Editing a minibinder against dephospho-CoA kinase

The target was a bacterial dephospho-CoA kinase.

Target sequence: MSYIVALTGGIGSGKSTVSDAFSRLGVPVVDADIIARQVVKPGTVALQQIAQHFGSSILLADGSLDRKKLRAKIFSDPDEKQWLNRLLHPLIQQQTQQQISSIKAPYLLWVVPLLVENNLCWRQIGY

Starting binder sequence: SSEEEKGALAFAKAFVKDFPEFVKKNKGKSKKEAIKDLKKLLAKIFKKASPSEQKVMKKEMKIILESFKAQQ

In silico complex, binder last:
């Protein structure tokens, strides 16, 4: 089993310069933002359920999720945000655990969004 | 920025150099003992860094410590 080192994904950039530096040095990286996008790619059950719930207008022309439109729909509606979180959080956790278990190295980086309130980053990996 | 990138690389290089030995030494140790050794490792890296590099490192070191304390 690999030792897990958590780092922030940075503020407002989508990538931390620190996590990029580690990756360039050959350290395996499990990136929470990449995983969140993977679980809702075209062809996934989750994207199908999102489209059924919000309507097919939530999709872009290429069949991918319109993330800007989804964000707008959940921003002012706590029930919709909860519905989406209840759908996605288990899928993100499962994918994260699968990627971690597949790594054969002494340690790895787990790059998490900066969720400074309530220690949310550890709930994604079952700690 | 160039200064942020320099600090991030300095942190990553130092951590990559020293952390594998930390993992070996602390396998099977209590959580309290491992936290103590991790603080020493991070302090060593911090002390060797320039003030601008330290600014970059501070946030990431806090997250590393908090996540380590949260691990079993």
């Amino acid at each position: 089993m690999s030792y897990i080192v958590a780092l922030t994904g940075g503020i407002g950039s989508g990538k931390s310069t620190v996590s990029d530096a580690f990756s360039r040095l050959g350290v395996p990286v499990v990136d929470a933002d990449i995983i969140a996008r993977q679980v809702v790619k075209p062809g996934t059950v989750a994207l199908q359920q999102i489209a059924q719930h919000f309507g097919s207008s939530i999709l872009l022309a290429d069949g991918s999720l319109d993330r800007k439109k989804l964000r707008a729909k959940i921003f002012s509606d706590p029930d919709e945000k909860q519905w989406l979180n209840r759908l996605l959080h288990p899928l993100i956790q499962q994918q994260t655990q699968q990627q971690i278990s597949s790594i054969k190295a002494p340690y790895l980086l787990w790059v998490v969004p900066l969720l400074v309130e309530n220690n949310l980053c550890w709930r994604q990996i079952g700690y | 920025s160039s200064e942020e990138e320099k600090g991030a690389l300095a942190f990553a290089k130092a951590f990559v150099k020293d952390f594998p030995e930390f993992v070996k030494k602390n396998k099977g140790k209590s959580k309290k003992e491992a936290i103590k050794d991790l603080k020493k490792l991070l302090a060593k890296i911090f002390k060797k860094a320039s003030p601008s590099e330290q600014k970059v490192m501070k946030k990431e070191m806090k997250i590393i410590l908090e996540s380590f304390k949260a691990q079993q």

Every structure and every effect on binding described here was predicted by computation, and none was measured.

The first mutant carried F19H, and predicted binding was greatly diminished. In helix 1 of the binder, Phe19 had rested against the target's Tyr3, Val5 and Tyr107. Histidine is smaller and more polar, so it probably suited this hydrophobic patch poorly, although the mutant could not be placed reliably on the target.

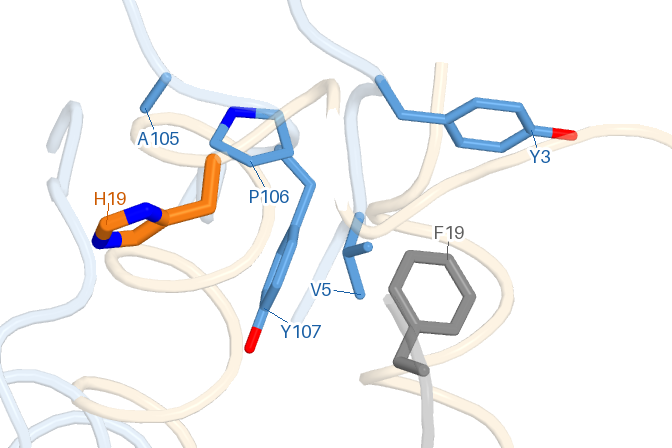
F19H overlaid on the earlier pose near target Tyr3, Val5 and Tyr107, with the old side chain gray, the new one orange and target residues blue. Each close-up shows one of several predicted models, with close polar atoms joined by dashes; the text counts only contacts that most of the models share.

The sequence containing F19Y was predicted to bind far more loosely. Tyr19 still met the target's Val5 and Tyr107, but both it and binder Phe22 lost touch with target Tyr3. Tyrosine adds only a hydroxyl, so the two edits at this position together suggested a need for a wholly nonpolar ring.

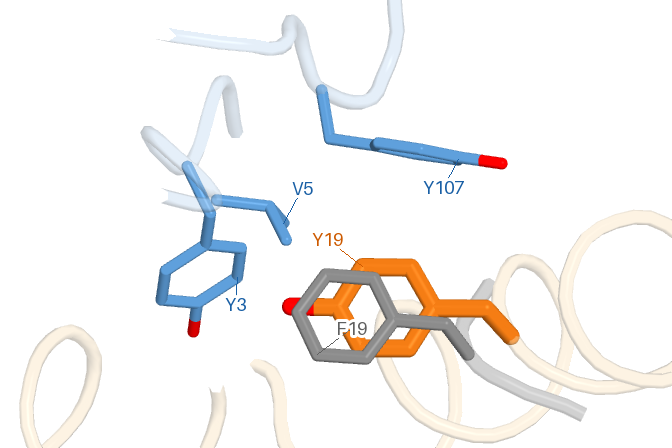
F19Y beside target Tyr3, Val5 and Tyr107.

The F15L mutant was expected to bind much less avidly than the working design, which was still the starting sequence. Binder Phe15 had spanned the target's Val5, Phe22 and Tyr107, and no dependable complex emerged with leucine. Since leucine is also hydrophobic, the ring's size or shape probably mattered.

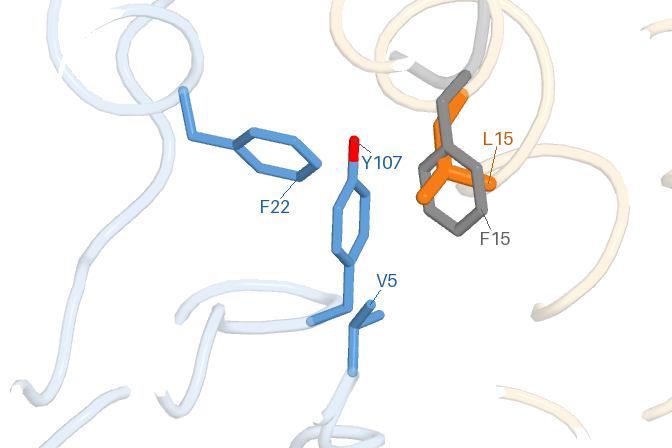
F15L among target Val5, Phe22 and Tyr107.

For F11L with Q72H, computed affinity declined. Binder Phe11 had touched the target's Val18 and Phe22, whereas leucine reached only the latter. At the binder's C-terminus, His72 found a new contact with target Tyr3. The shorter reach of leucine was a plausible cause, but the edits were not tested separately.

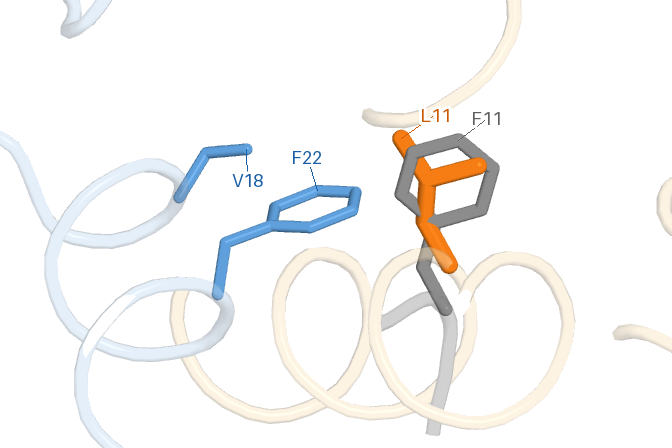
F11L next to target Val18 and Phe22.

Combining A12V and F68Y seemed to hurt predicted binding. Both positions kept their target partners, Ala21 and Phe22 for Val12 and Tyr3 for Tyr68. However, binder Ala8 lost target Thr17 and Val18, and binder Phe11 lost target Phe22. The branched valine may have nudged helix 1 away, though the added hydroxyl at position 68 could also have contributed.

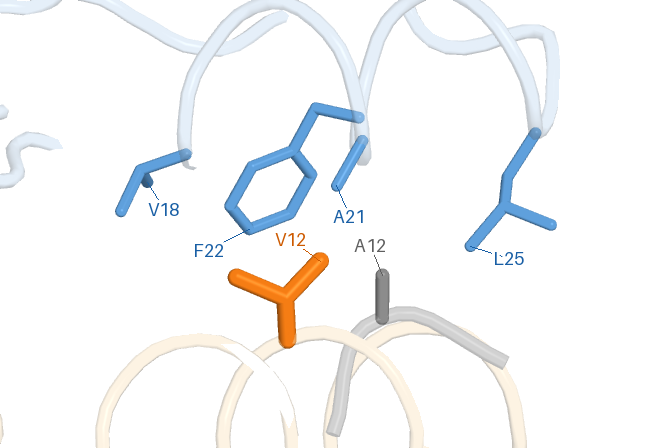
A12V with target Val18, Ala21, Phe22 and Leu25.

Next E60W was examined, and modelled binding was enhanced. In helix 3 of the binder, Glu60 had lain against the target's Leu7, Thr8 and Val18 and hydrogen-bonded to the Thr8 backbone. Tryptophan instead covered target Gly14 and Val18, and the binder shifted, with its Lys31 replacing its Gln71 in bonding to the backbone of target Ile4. A broad ring probably suited this largely nonpolar surface better than a charge did. This mutant became the working design.

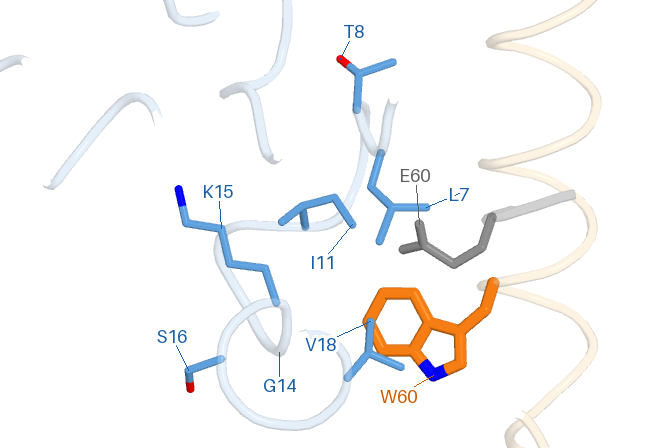
E60W near target Leu7, Thr8, Gly14 and Val18.

With L9N and I63S added, the sequence was predicted to bind more tightly. Binder position 9 exchanged a hydrophobic contact with target Leu25 for a hydrogen bond to target Arg24. Binder Ile63 had leaned on the target's Leu7 and Thr8, while serine hydrogen-bonded to both the backbone and side chain of Thr8. Binder Glu4 also gained a bond to target Thr17. Each new polar side chain thus found a partner, though neither could be credited alone. Both edits were carried forward.

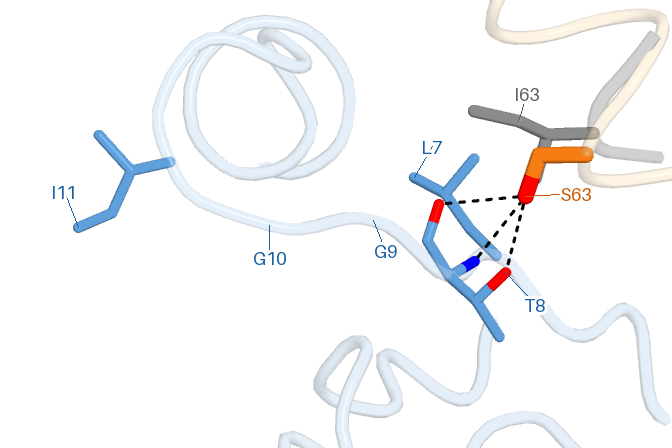
I63S beside the target stretch from Leu7 to Ile11.

The I64V mutant was expected to bind less avidly than the working design. Valine still touched target Val5, but hydrogen bonds changed elsewhere: the binder gained bonds to the target backbone at Ile4 and Ala6, and lost those to Thr17, Trp122 and the Thr8 side chain. The smaller residue may have let helix 3 settle less favorably.

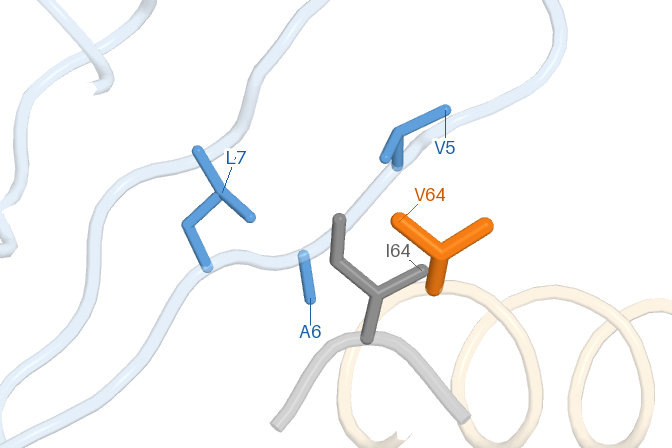
I64V facing target Val5, Ala6 and Leu7.

For L42F with S67T, computed affinity improved on the working design. Binder position 42, in helix 2, made no lasting target contact before or after. Thr67 retained serine's contact with target Ala6 and the hydrogen bond from its own backbone to target Trp122, while adding a bond to the Ala6 backbone and contact with target Thr8. Binder Lys31 also regained its bond to target Ile4, lost with the previous accepted pair. Threonine's extra methyl offered the more visible explanation, but Phe42 might have helped within the binder's fold. Both edits were kept.

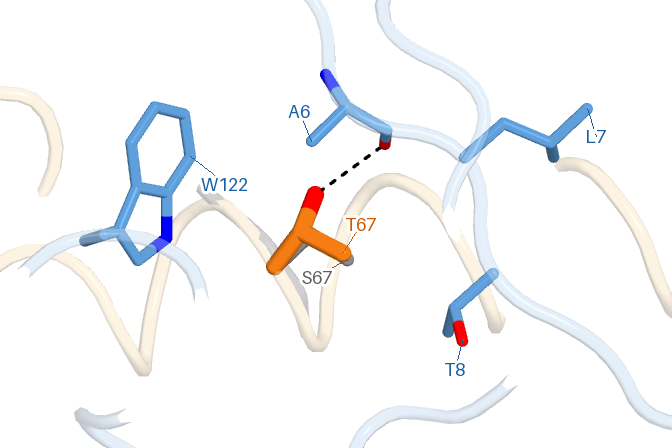
S67T with target Ala6, Leu7, Thr8 and Trp122.

The F22K edit appeared to hurt predicted binding severely. The binder's Phe22 had pressed against target Tyr3, whereas lysine found no stable partner. Binder Lys31 also lost its hold on target Tyr3 and Ile4. As with F19Y, losing aromatic contact with Tyr3 accompanied a large decline, suggesting that this tyrosine was an anchor.

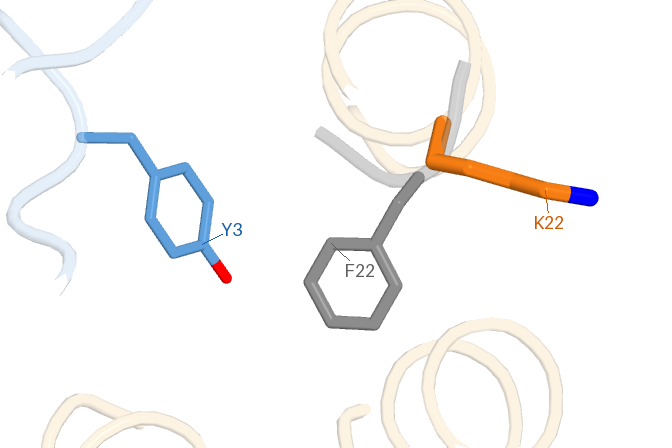
F22K beside target Tyr3.

When W60I and I64E were examined together, modelled binding was greatly diminished. In the working design, binder Trp60 now touched the target's Leu7, Gly14 and Val18 and hydrogen-bonded to the backbone of Ser13 and Gly14. Isoleucine retained only Val18. Binder Glu64 merely grazed the target strand where Ile64 had met Val5. Removing the ring and placing a charge beside a hydrophobic strand could each have been costly.

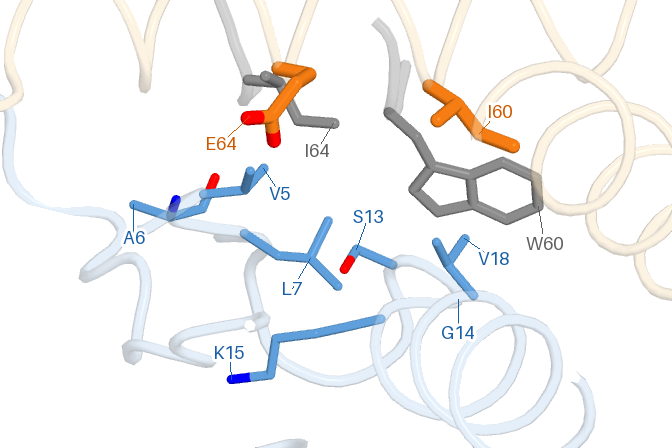
W60I and I64E near target Val5, Leu7, Ser13, Gly14 and Val18.

The sequence containing E4R and K59P was predicted to bind more loosely. Binder Arg4 still touched target Thr17 but lacked glutamate's hydrogen bond. Binder Lys59 had contacted target Ser13 and bonded to its backbone, and proline did neither. Proline may also have distorted helix 3, since it has no backbone NH to donate.

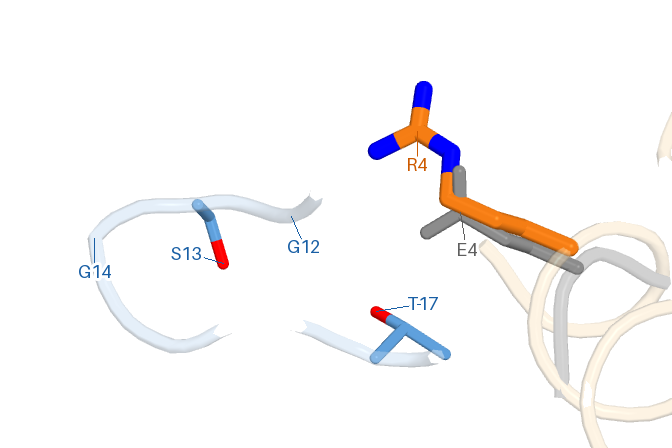
E4R with target Gly12, Ser13, Gly14 and Thr17.

The mutant with E5H and A70F was expected to bind about as well as the working design. Both binder positions went from glancing to firmer contact, His5 with target Thr17 and Phe70 with target Leu115, while binder Thr67 lost its bond to target Trp122. Gains and losses may have cancelled, and neither edit was kept.

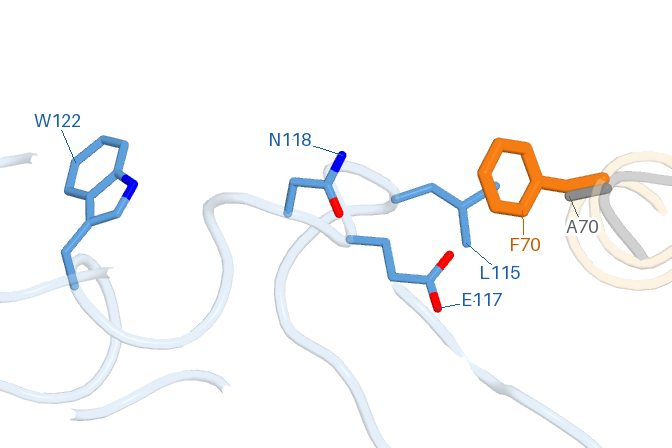
A70F near target Leu115, Glu117, Asn118 and Trp122.

For E4Q, computed affinity showed no clear departure from the working design. Binder Gln4 only brushed the target's Gly14 and Thr17, giving up the hydrogen bond to Thr17. That bond therefore seemed to be worth little, which suggested that the earlier decline with E4R and K59P came from the proline or from arginine's positive charge. Glu4 stayed.

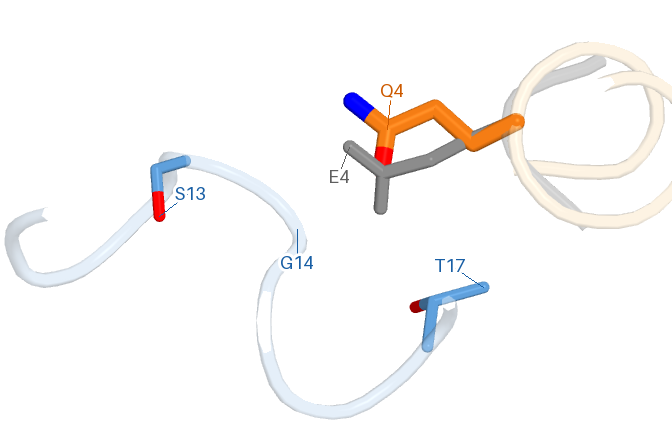
E4Q beside target Ser13, Gly14 and Thr17.

Pairing A12W with K59R seemed to hurt predicted binding badly. Binder Ala12 had fitted against target Ala21 and Phe22, and binder Lys59 had bonded to target Ser13. The mutant's placement was too uncertain to show new contacts, but crowding by tryptophan was a reasonable suspicion.

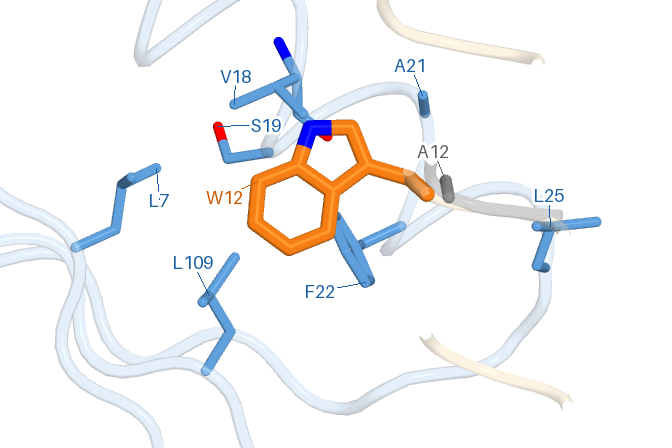
A12W overlaid on the earlier pose, among target Val18, Ala21, Phe22 and Leu25.

A12W was then examined with F68M, and modelled binding was again greatly diminished. Methionine removed the binder ring that had met target Tyr3, and no reliable complex resulted. Position 12 was never edited alone, yet every mutant that enlarged it fared worse, consistent with a space that had room for little more than a methyl group.

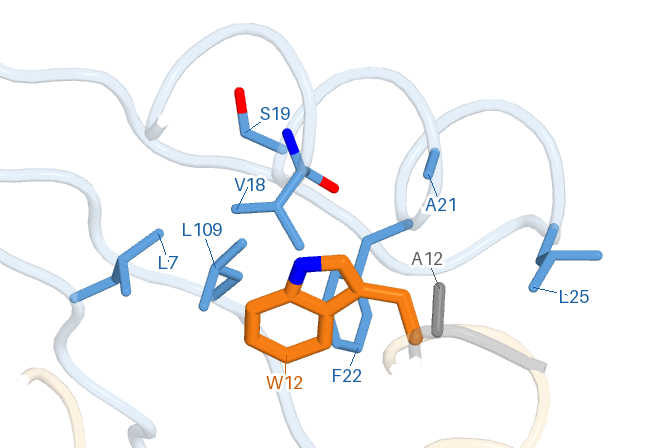
A12W in this mutant, superimposed on the earlier pose near target Val18, Ala21 and Phe22.

The sequence containing A8F and N9G was predicted to bind far more loosely. Binder Ala8 had sat against target Thr17 and Val18, and binder Asn9 had bonded to target Arg24. The mutant could not be positioned with confidence. Phenylalanine may have been too bulky, while glycine removed the bonding side chain and may have weakened helix 1.

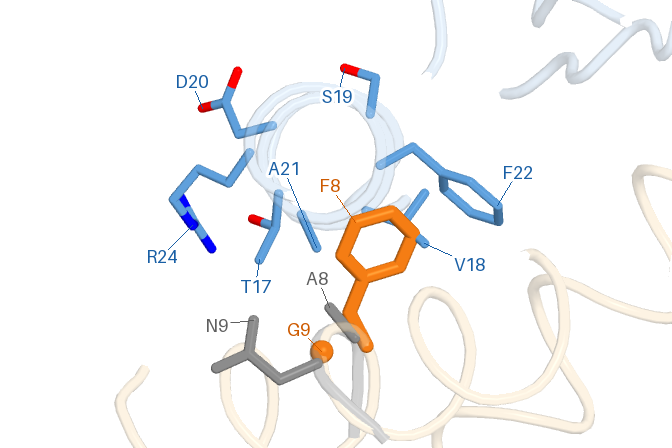
A8F and N9G overlaid on the earlier pose, with target Thr17, Val18, Ala21 and Arg24.

The best design overall carried L9N, L42F, E60W, I63S and S67T. It was predicted to bind far better than the start, with a confidently modelled interface.

Final binder sequence: SSEEEKGANAFAKAFVKDFPEFVKKNKGKSKKEAIKDLKKLFAKIFKKASPSEQKVMKKWMKSILETFKAQQ

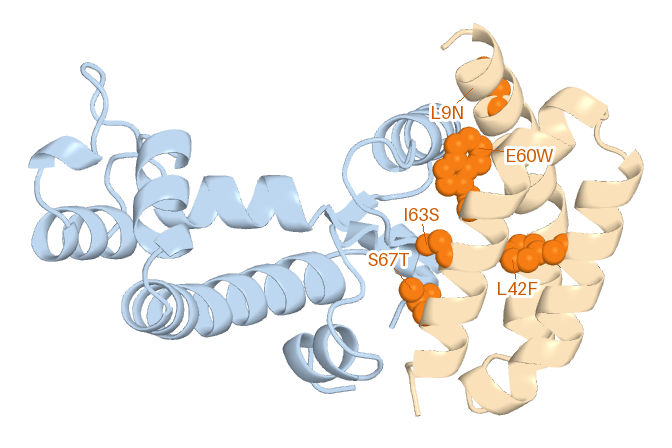
The final complex, with the target pale blue, the binder pale orange and side chains that differ from the start as orange spheres.

The predictions favored a binder that covered the target's Tyr3, Val5, Phe22 and Tyr107 with nonpolar rings. Binder Phe15, Phe19 and Phe22 were the clearest cases, supported by Ile64 and, less certainly, by Phe11 and Phe68. Small residues appeared to be preferred at binder positions 8 and 12, where helix 1 lay against the target's helix. Tryptophan was favored at position 60, beside target Gly14 and Val18. On the evidence of paired edits, so were compact polar residues with hydrogen-bond partners: Ser63 and Thr67 along the target strand at Thr8 and Ala6, and Asn9 facing target Arg24.

The predictions argued against adding polarity or charge to the hydrophobic cluster, shrinking binder Phe15 or Ile64, and probably against enlarging the two alanines or putting proline or glycine into the contacting helices. They were largely indifferent to glutamine at position 4 and to extra contact from positions 5 and 70.